The binder covers a surface of helices and adjoining strands on a response regulator transcription factor from Solirubrobacterales, where a few nonpolar side chains lie among many charged ones, notably arginines. Structures and effects alike are computational: a prediction, not an assay, decides each outcome.

Target sequence: MATRILIVEDDPDLRDAMSAALTADGHVVDACGSGSSALEALAEGAHRLVLLDVGLGAGLDGIEVCRRLRRADDDAYIMMITARGGEPDIVLALEAGADDYVTKPVGVTELRSRVRAALRRLGPSPAVAGSPSRTTGRPETLEHAGLSLDPTRRTAEVDGIVLELTRSEFAVLEELLRAGGAVRSRMELTRAIYGDDAYRDPRNVDVHLHHLRQKLDEAGGDPAWLVTVRGAGYRLGR

Starting minibinder, 80 residues: MRKEIKKEVKEIIKKESKEYNPNSEVMIDILVTEFEEYKREGEKMTLEDIEDLLKEWNIPGKGGVGYLAQKILELFEKYS

Backbone model:
Amino acid sequence: MATRILIVEDDPDLRDAMSAALTADGHVVDACGSGSSALEALAEGAHRLVLLDVGLGAGLDGIEVCRRLRRADDDAYIMMITARGGEPDIVLALEAGADDYVTKPVGVTELRSRVRAALRRLGPSPAVAGSPSRTTGRPETLEHAGLSLDPTRRTAEVDGIVLELTRSEFAVLEELLRAGGAVRSRMELTRAIYGDDAYRDPRNVDVHLHHLRQKLDEAGGDPAWLVTVRGAGYRLGR
Amino acid sequence: MRKEIKKEVKEIIKKESKEYNPNSEVMIDILVTEFEEYKREGEKMTLEDIEDLLKEWNIPGKGGVGYLAQKILELFEKYS
């Protein structure tokens, strides 16, 4: 239930409002007002969810914070908070490795709902996972050629080489593997990844797919396993 | 080769667009993947296919999106 959340927002009123809302939901919330303090907090804590404002005033901006975090940690779920009409910031944030974004102004109800959906997809805290894993069945591993994905352990490999995937990248790959070669539209993938009905730019999926292809190529896999079907979406190739 | 085609598309965009756009990297990946699929099916991408992607990703050409798309199409015909 309790998950460590980091809020990075330079506006103290908004920072306090977000902190209060998420604390009321029973989360452990750390908050800071700058990019440098965010990096310090992330280096010391085990935050599973980061709410990261793109515009942090002077100093290190939120996109650069995201990029630096991703060099060390693909497991944290990063939700960027962007200004309305900030299309270049949205794409830059996702290119830097963010999982999702939300556009300002964000209401408390929407924020709580988006955080709840994200936490459902993260599952239980790793600190609770000291218990033996319950084996649920033989065919939990999803496979395609040399690619292997275990949804229970949340691991992905190519011929034994670990793929370090963000939460959103993992979700895209899992959905395509489960589809067994059937086409999934960008909207279907969006719903499968995020687990909510909030509107997102369909290009979010394209960015996650791009990163997946890069990571597959780097691990010796085949980026062509992830096939674009023009006007329809994506599928797993043969 | 896919890596070489991506490199050449990137160079065309750098040369013929107003400014390098980070969105170009994702668009290039999608565009080259579509080209490879068309080629596999024995079909050719049209100028409109390329223009639509450039517009969706807001890649402005110095001489217009149609000119940029034409340069990319000429490259793809070379690799067909």

At the outset, binder helix 2 supplies most of the interface, running from P22, beside the target's L92, to E37 and Y38, beside its V227 and R230. Binder helix 3 adds salt bridges from D49 and E56 to the target's R230 and R186, respectively.

## Trial 1: T33S

The substitution T33S is favored by the calculation. In the middle of helix 2, threonine rests against the target's R213, whereas serine hydrogen-bonds to R213 and T228, including the T228 backbone. Binder E37 also gains a salt bridge with target R235. Losing the methyl group probably lets the hydroxyl reach its partners more easily. This variant becomes the current lead.

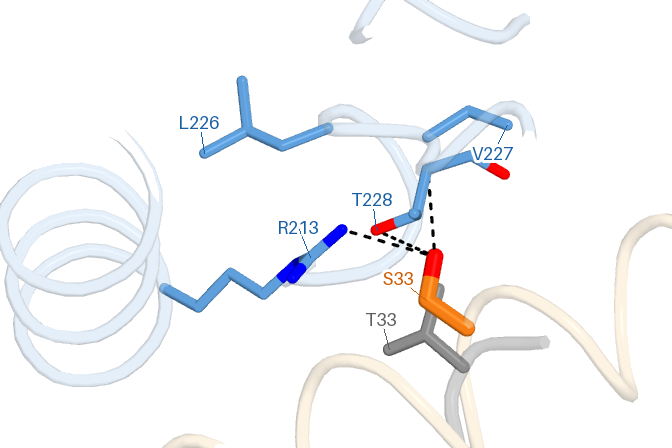
T33S, with the old side chain in gray, the new one in orange, and target residues R213, L226, V227 and T228 in blue. Each close-up shows one of several predicted models, with close polar atoms joined by dashes; some don't hold up in repeat predictions, and the text doesn't count them.

## Trial 2: E25Y and V26G

With E25Y and V26G together, predicted affinity is far lower. In the current lead, E25 of helix 2 only grazes the target's H210, while V26 sits against D206, V207 and H210. The variant cannot be placed reliably on the target and is dropped. Glycine would remove that packing and may loosen the helix, but its effect cannot be separated from the tyrosine's.

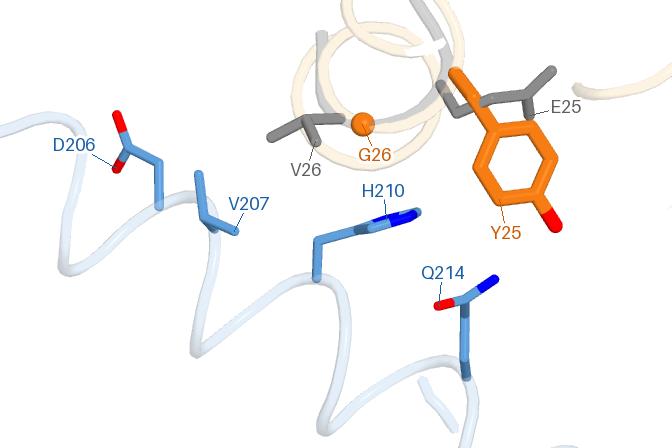
E25Y and V26G, overlaid on the earlier pose, with target residues D206, V207, H210 and Q214.

## Trial 3: V26I

V26I leaves predicted affinity essentially unchanged. Isoleucine meets the same target residues as valine: D206, V207 and H210. Both side chains are nonpolar and branched at the β-carbon, and the site appears to accommodate the extra carbon without profiting from it. Valine stays.

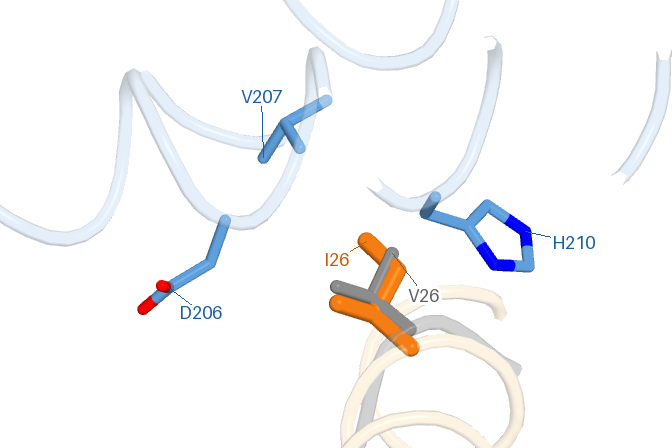
V26I beside target residues D206, V207 and H210.

## Trial 4: R40Y

Predicted affinity is higher with R40Y. The binder's arginine, late in helix 2, holds a positive charge close to the target's R235; the neutral tyrosine instead hydrogen-bonds to R238. Relief of repulsion, the new bond or both could explain the gain, which comes despite binder E56 losing its packing against target R203. Y40 is carried forward.

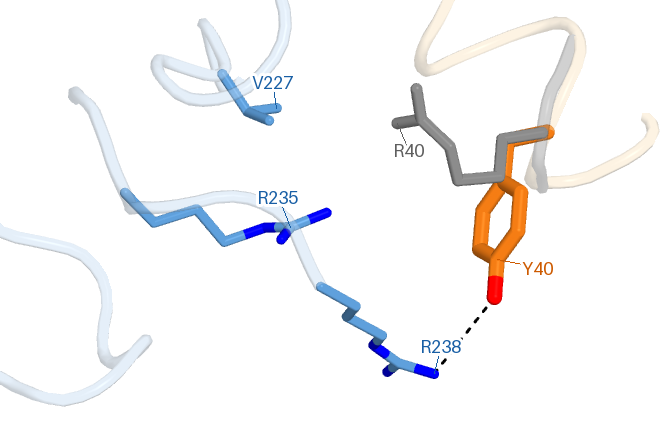
R40Y with target residues V227, R235 and R238.

## Trial 5: V26Q and D49E

The calculation strongly disfavors the pair V26Q and D49E. Beforehand, binder V26 contacts the target's D206, V207 and H210, and D49 of helix 3 forms a salt bridge with target R230; afterward, there is no dependable model of the complex. Glutamate preserves the charge at 49, so the longer, polar glutamine is the likelier cause, although this trial does not isolate it. Neither substitution is kept.

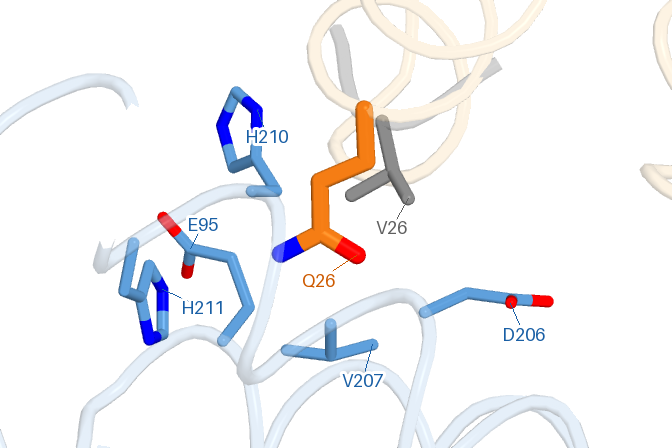
V26Q, overlaid on the earlier pose, with target residues E95, D206, V207, H210 and H211.

## Trial 6: P22F

P22F, at the start of helix 2, raises predicted affinity. Proline touches the target's L92 and E95, whereas phenylalanine spans V91, E95, V207 and H210. The ring plausibly buries more nonpolar surface between the target's helices, even though binder V26 gives up its own contact with V207. The current lead now carries F22.

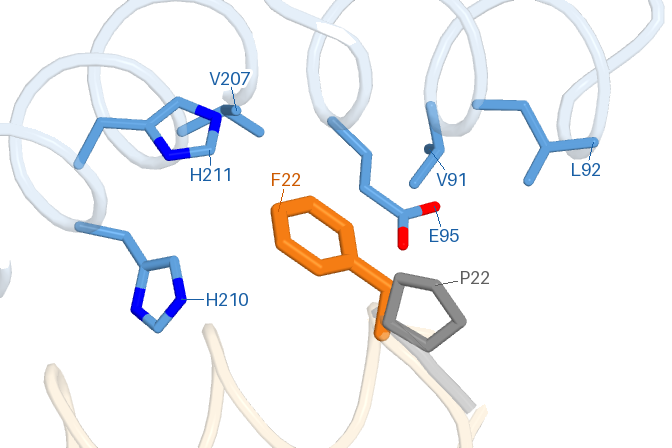
P22F among target residues V91, L92, E95, V207, H210 and H211.

## Trial 7: E43K

The charge reversal E43K is favored by the calculation. This binder position lies in the loop between helices 2 and 3, and neither glutamate nor lysine makes a persistent contact with the target. The contacts therefore do not explain the gain. K43 is retained.

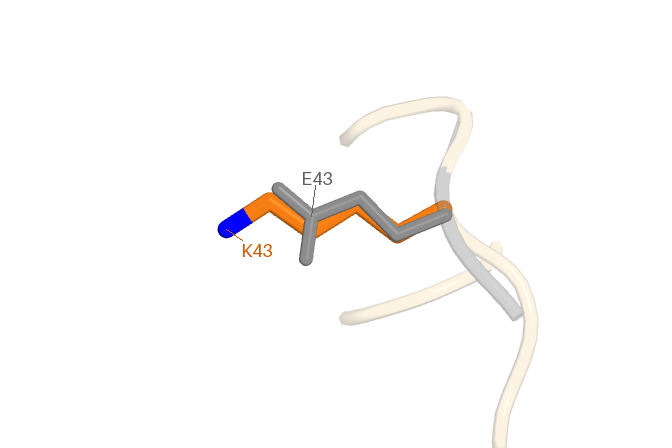
E43K, with no target residue near enough to be drawn.

## Trial 8: F22V and D49E

Combining F22V with D49E makes little difference to predicted affinity. Valine at 22 keeps the target's V91 and E95, adds L92, and loses V207 and H210, while binder V26 regains V207, perhaps in compensation. At 49, glutamate preserves the packing and salt bridge with target R230, which strengthens the suspicion that glutamine caused the loss in trial 5. The current lead keeps F22 and D49.

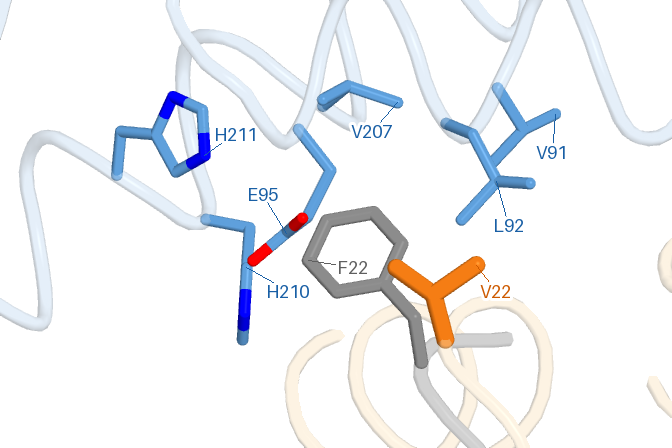
F22V with target residues V91, L92, E95, V207, H210 and H211.

## Trial 9: A69S

The calculation is indifferent to A69S. Position 69 belongs to binder helix 4, and neither residue engages the target consistently, so the added hydroxyl has no evident partner across the interface. Alanine remains.

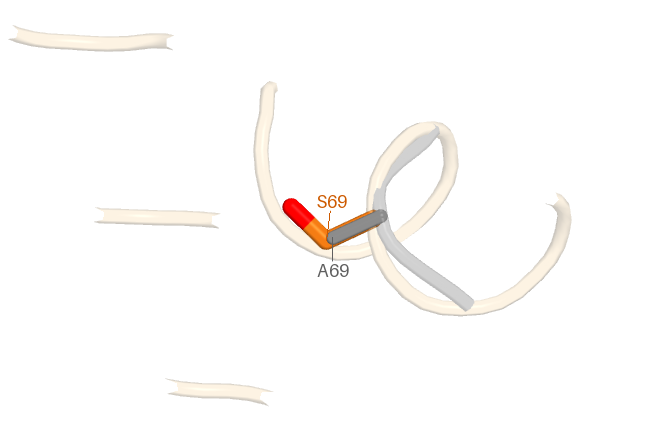
A69S, with no target residue within drawing range.

## Trial 10: N23S and P60E

Together, N23S and P60E give a higher predicted affinity. Binder residue 23, in helix 2, merely brushes the target's V91 before and after, and loop residue 60 has no lasting target contact in either form. The contacts offer no explanation, and neither substitution can be credited alone. Both enter the current lead.

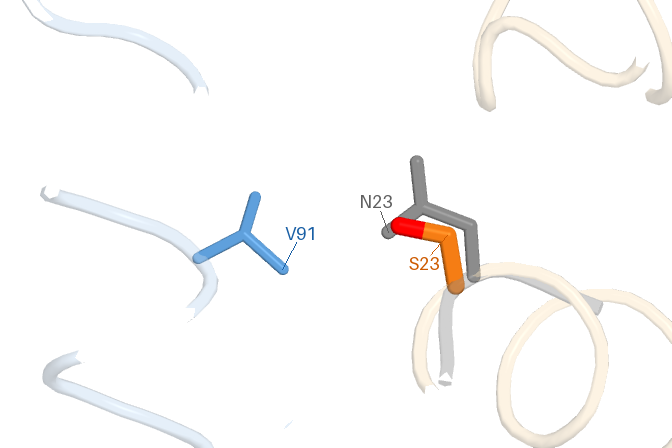
N23S near target residue V91.

## Trial 11: Y40D

Predicted affinity is about the same with Y40D. In the current lead the tyrosine lies against the target's R238, and aspartate gives up this contact without establishing another. That the loss costs so little suggests that trial 4 owed more to removing arginine than to adding tyrosine. Y40 is kept.

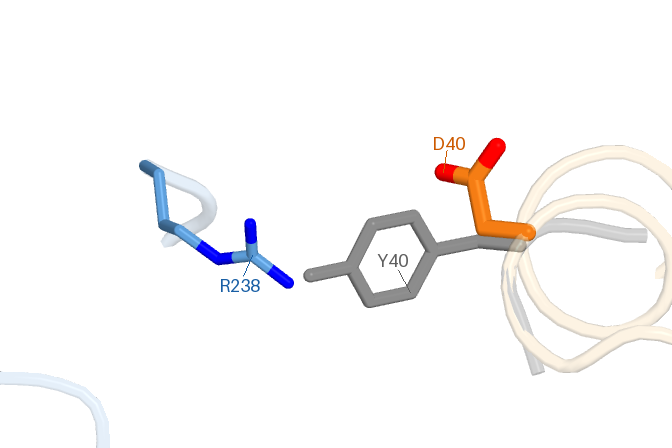
Y40D with target residue R238.

## Trial 12: V26Y

V26Y is heavily disfavored by the calculation. Valine fits against the target's D206 and H210, but with tyrosine the binder's placement becomes uncertain. Here the loss can be assigned to position 26 alone. Since isoleucine is tolerated, a reasonable inference is that the site admits a modest aliphatic side chain but lacks room for a phenol ring. The current lead stands.

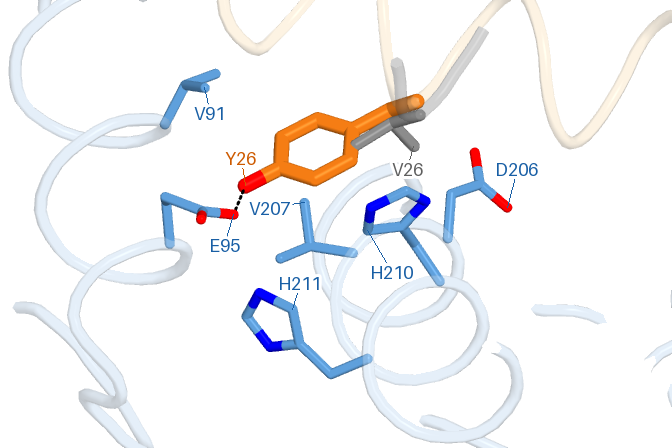
V26Y among target residues V91, E95, D206, V207, H210 and H211.

## Trial 13: Y40E

Y40E is neither favored nor disfavored to any clear degree. Tyrosine's contact with the target's R238 gives way to a glancing approach of glutamate to R235, with no salt bridge. Tyrosine, aspartate and glutamate thus fare alike, consistent with a position that chiefly needs to avoid positive charge. The substitution is not adopted.

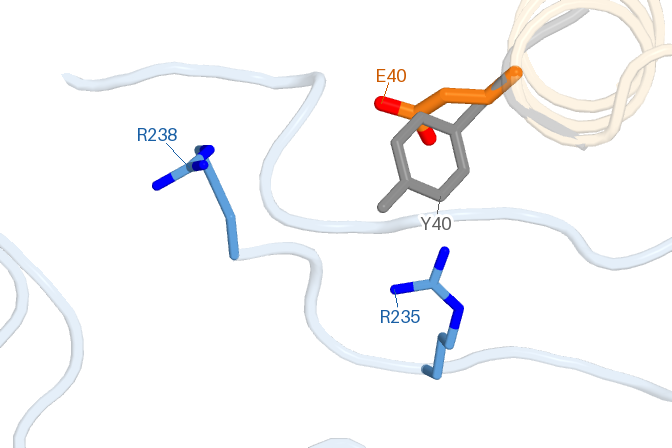
Y40E with target residues R235 and R238.

## Trial 14: F22K

With F22K, predicted affinity is much lower. Phenylalanine in the current lead contacts the target's V91, E95, V207, H210 and H211. Lysine reaches only L92 and E95, forming a salt bridge with the latter. Because valine is tolerated in trial 8 without the ring's reach, the likely problem is the cost of stripping water from a charge in a partly nonpolar site, which the salt bridge may not repay. F22 stays.

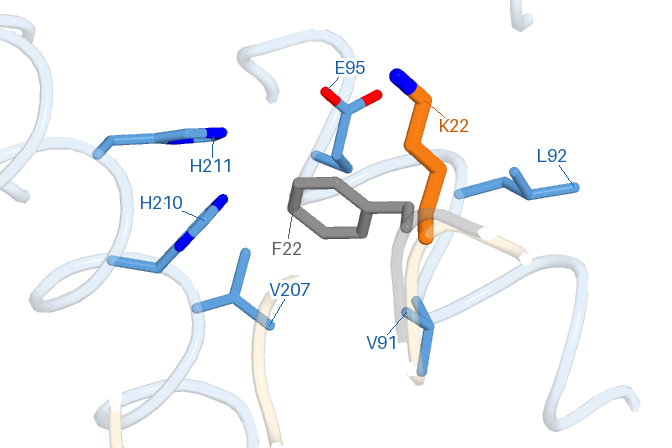
F22K beside target residues V91, L92, E95, V207, H210 and H211.

## Trial 15: E34T

E34T produces no appreciable change in predicted affinity. Glutamate, in helix 2, lies against the target's T228 and R230, while threonine retains only R230. Around that arginine, binder Y38 and D49 lose their contacts, including the D49 salt bridge, and binder E56 forms a new one. The exchange appears roughly to balance, and E34 is kept.

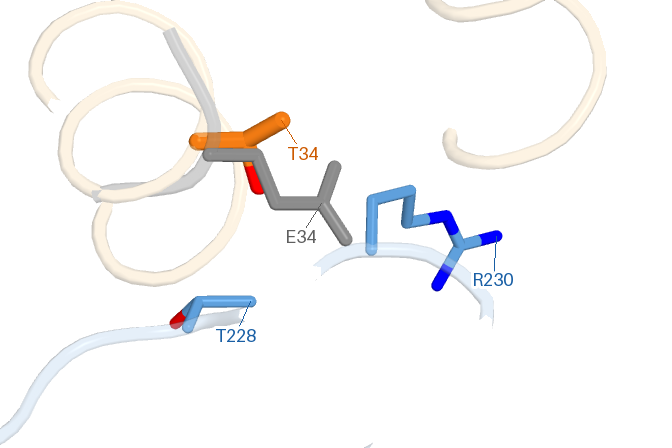
E34T with target residues T228 and R230.

## The resulting design and the target's preferences

The best design overall is the lead established in trial 10, carrying P22F, N23S, T33S, R40Y, E43K and P60E. Its predicted affinity is far higher than that of the starting binder, and its interface is modelled with confidence.

Final sequence: MRKEIKKEVKEIIKKESKEYNFSSEVMIDILVSEFEEYKYEGKKMTLEDIEDLLKEWNIEGKGGVGYLAQKILELFEKYS

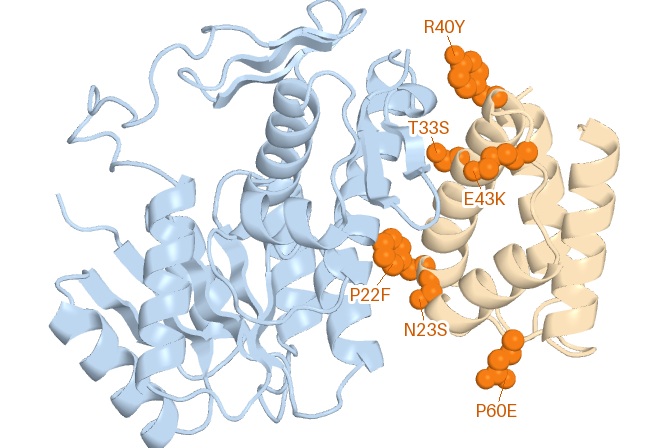
The whole final complex, with the target in pale blue, the binder in pale orange, and side chains that differ from the start as orange spheres.

The predictions favor an interface carried by binder helix 2, particularly positions 22, 26 and 33. Position 22 suits a hydrophobic side chain against the target's V91 and its neighbors: phenylalanine is preferred to proline, and valine, tested only alongside D49E, does about as well as phenylalanine. Position 26 suits valine or isoleucine against target D206 and H210. At 33, serine offers a compact hydroxyl to target R213 and T228. At 40, near target R235 and R238, tyrosine or an acidic residue serves.

Around these positions, the model pairs binder acids with target arginines: E37 with R235, D49 and D52 with R230, and E56 with R186. Binder I30 and W57 add packing against target D206. None of these binder positions is varied alone, so their individual weight is unknown. The calculations argue against lysine at 22, a bulky tyrosine at 26 and arginine at 40; glycine and glutamine at 26 also seem best avoided, though that evidence comes only from paired substitutions.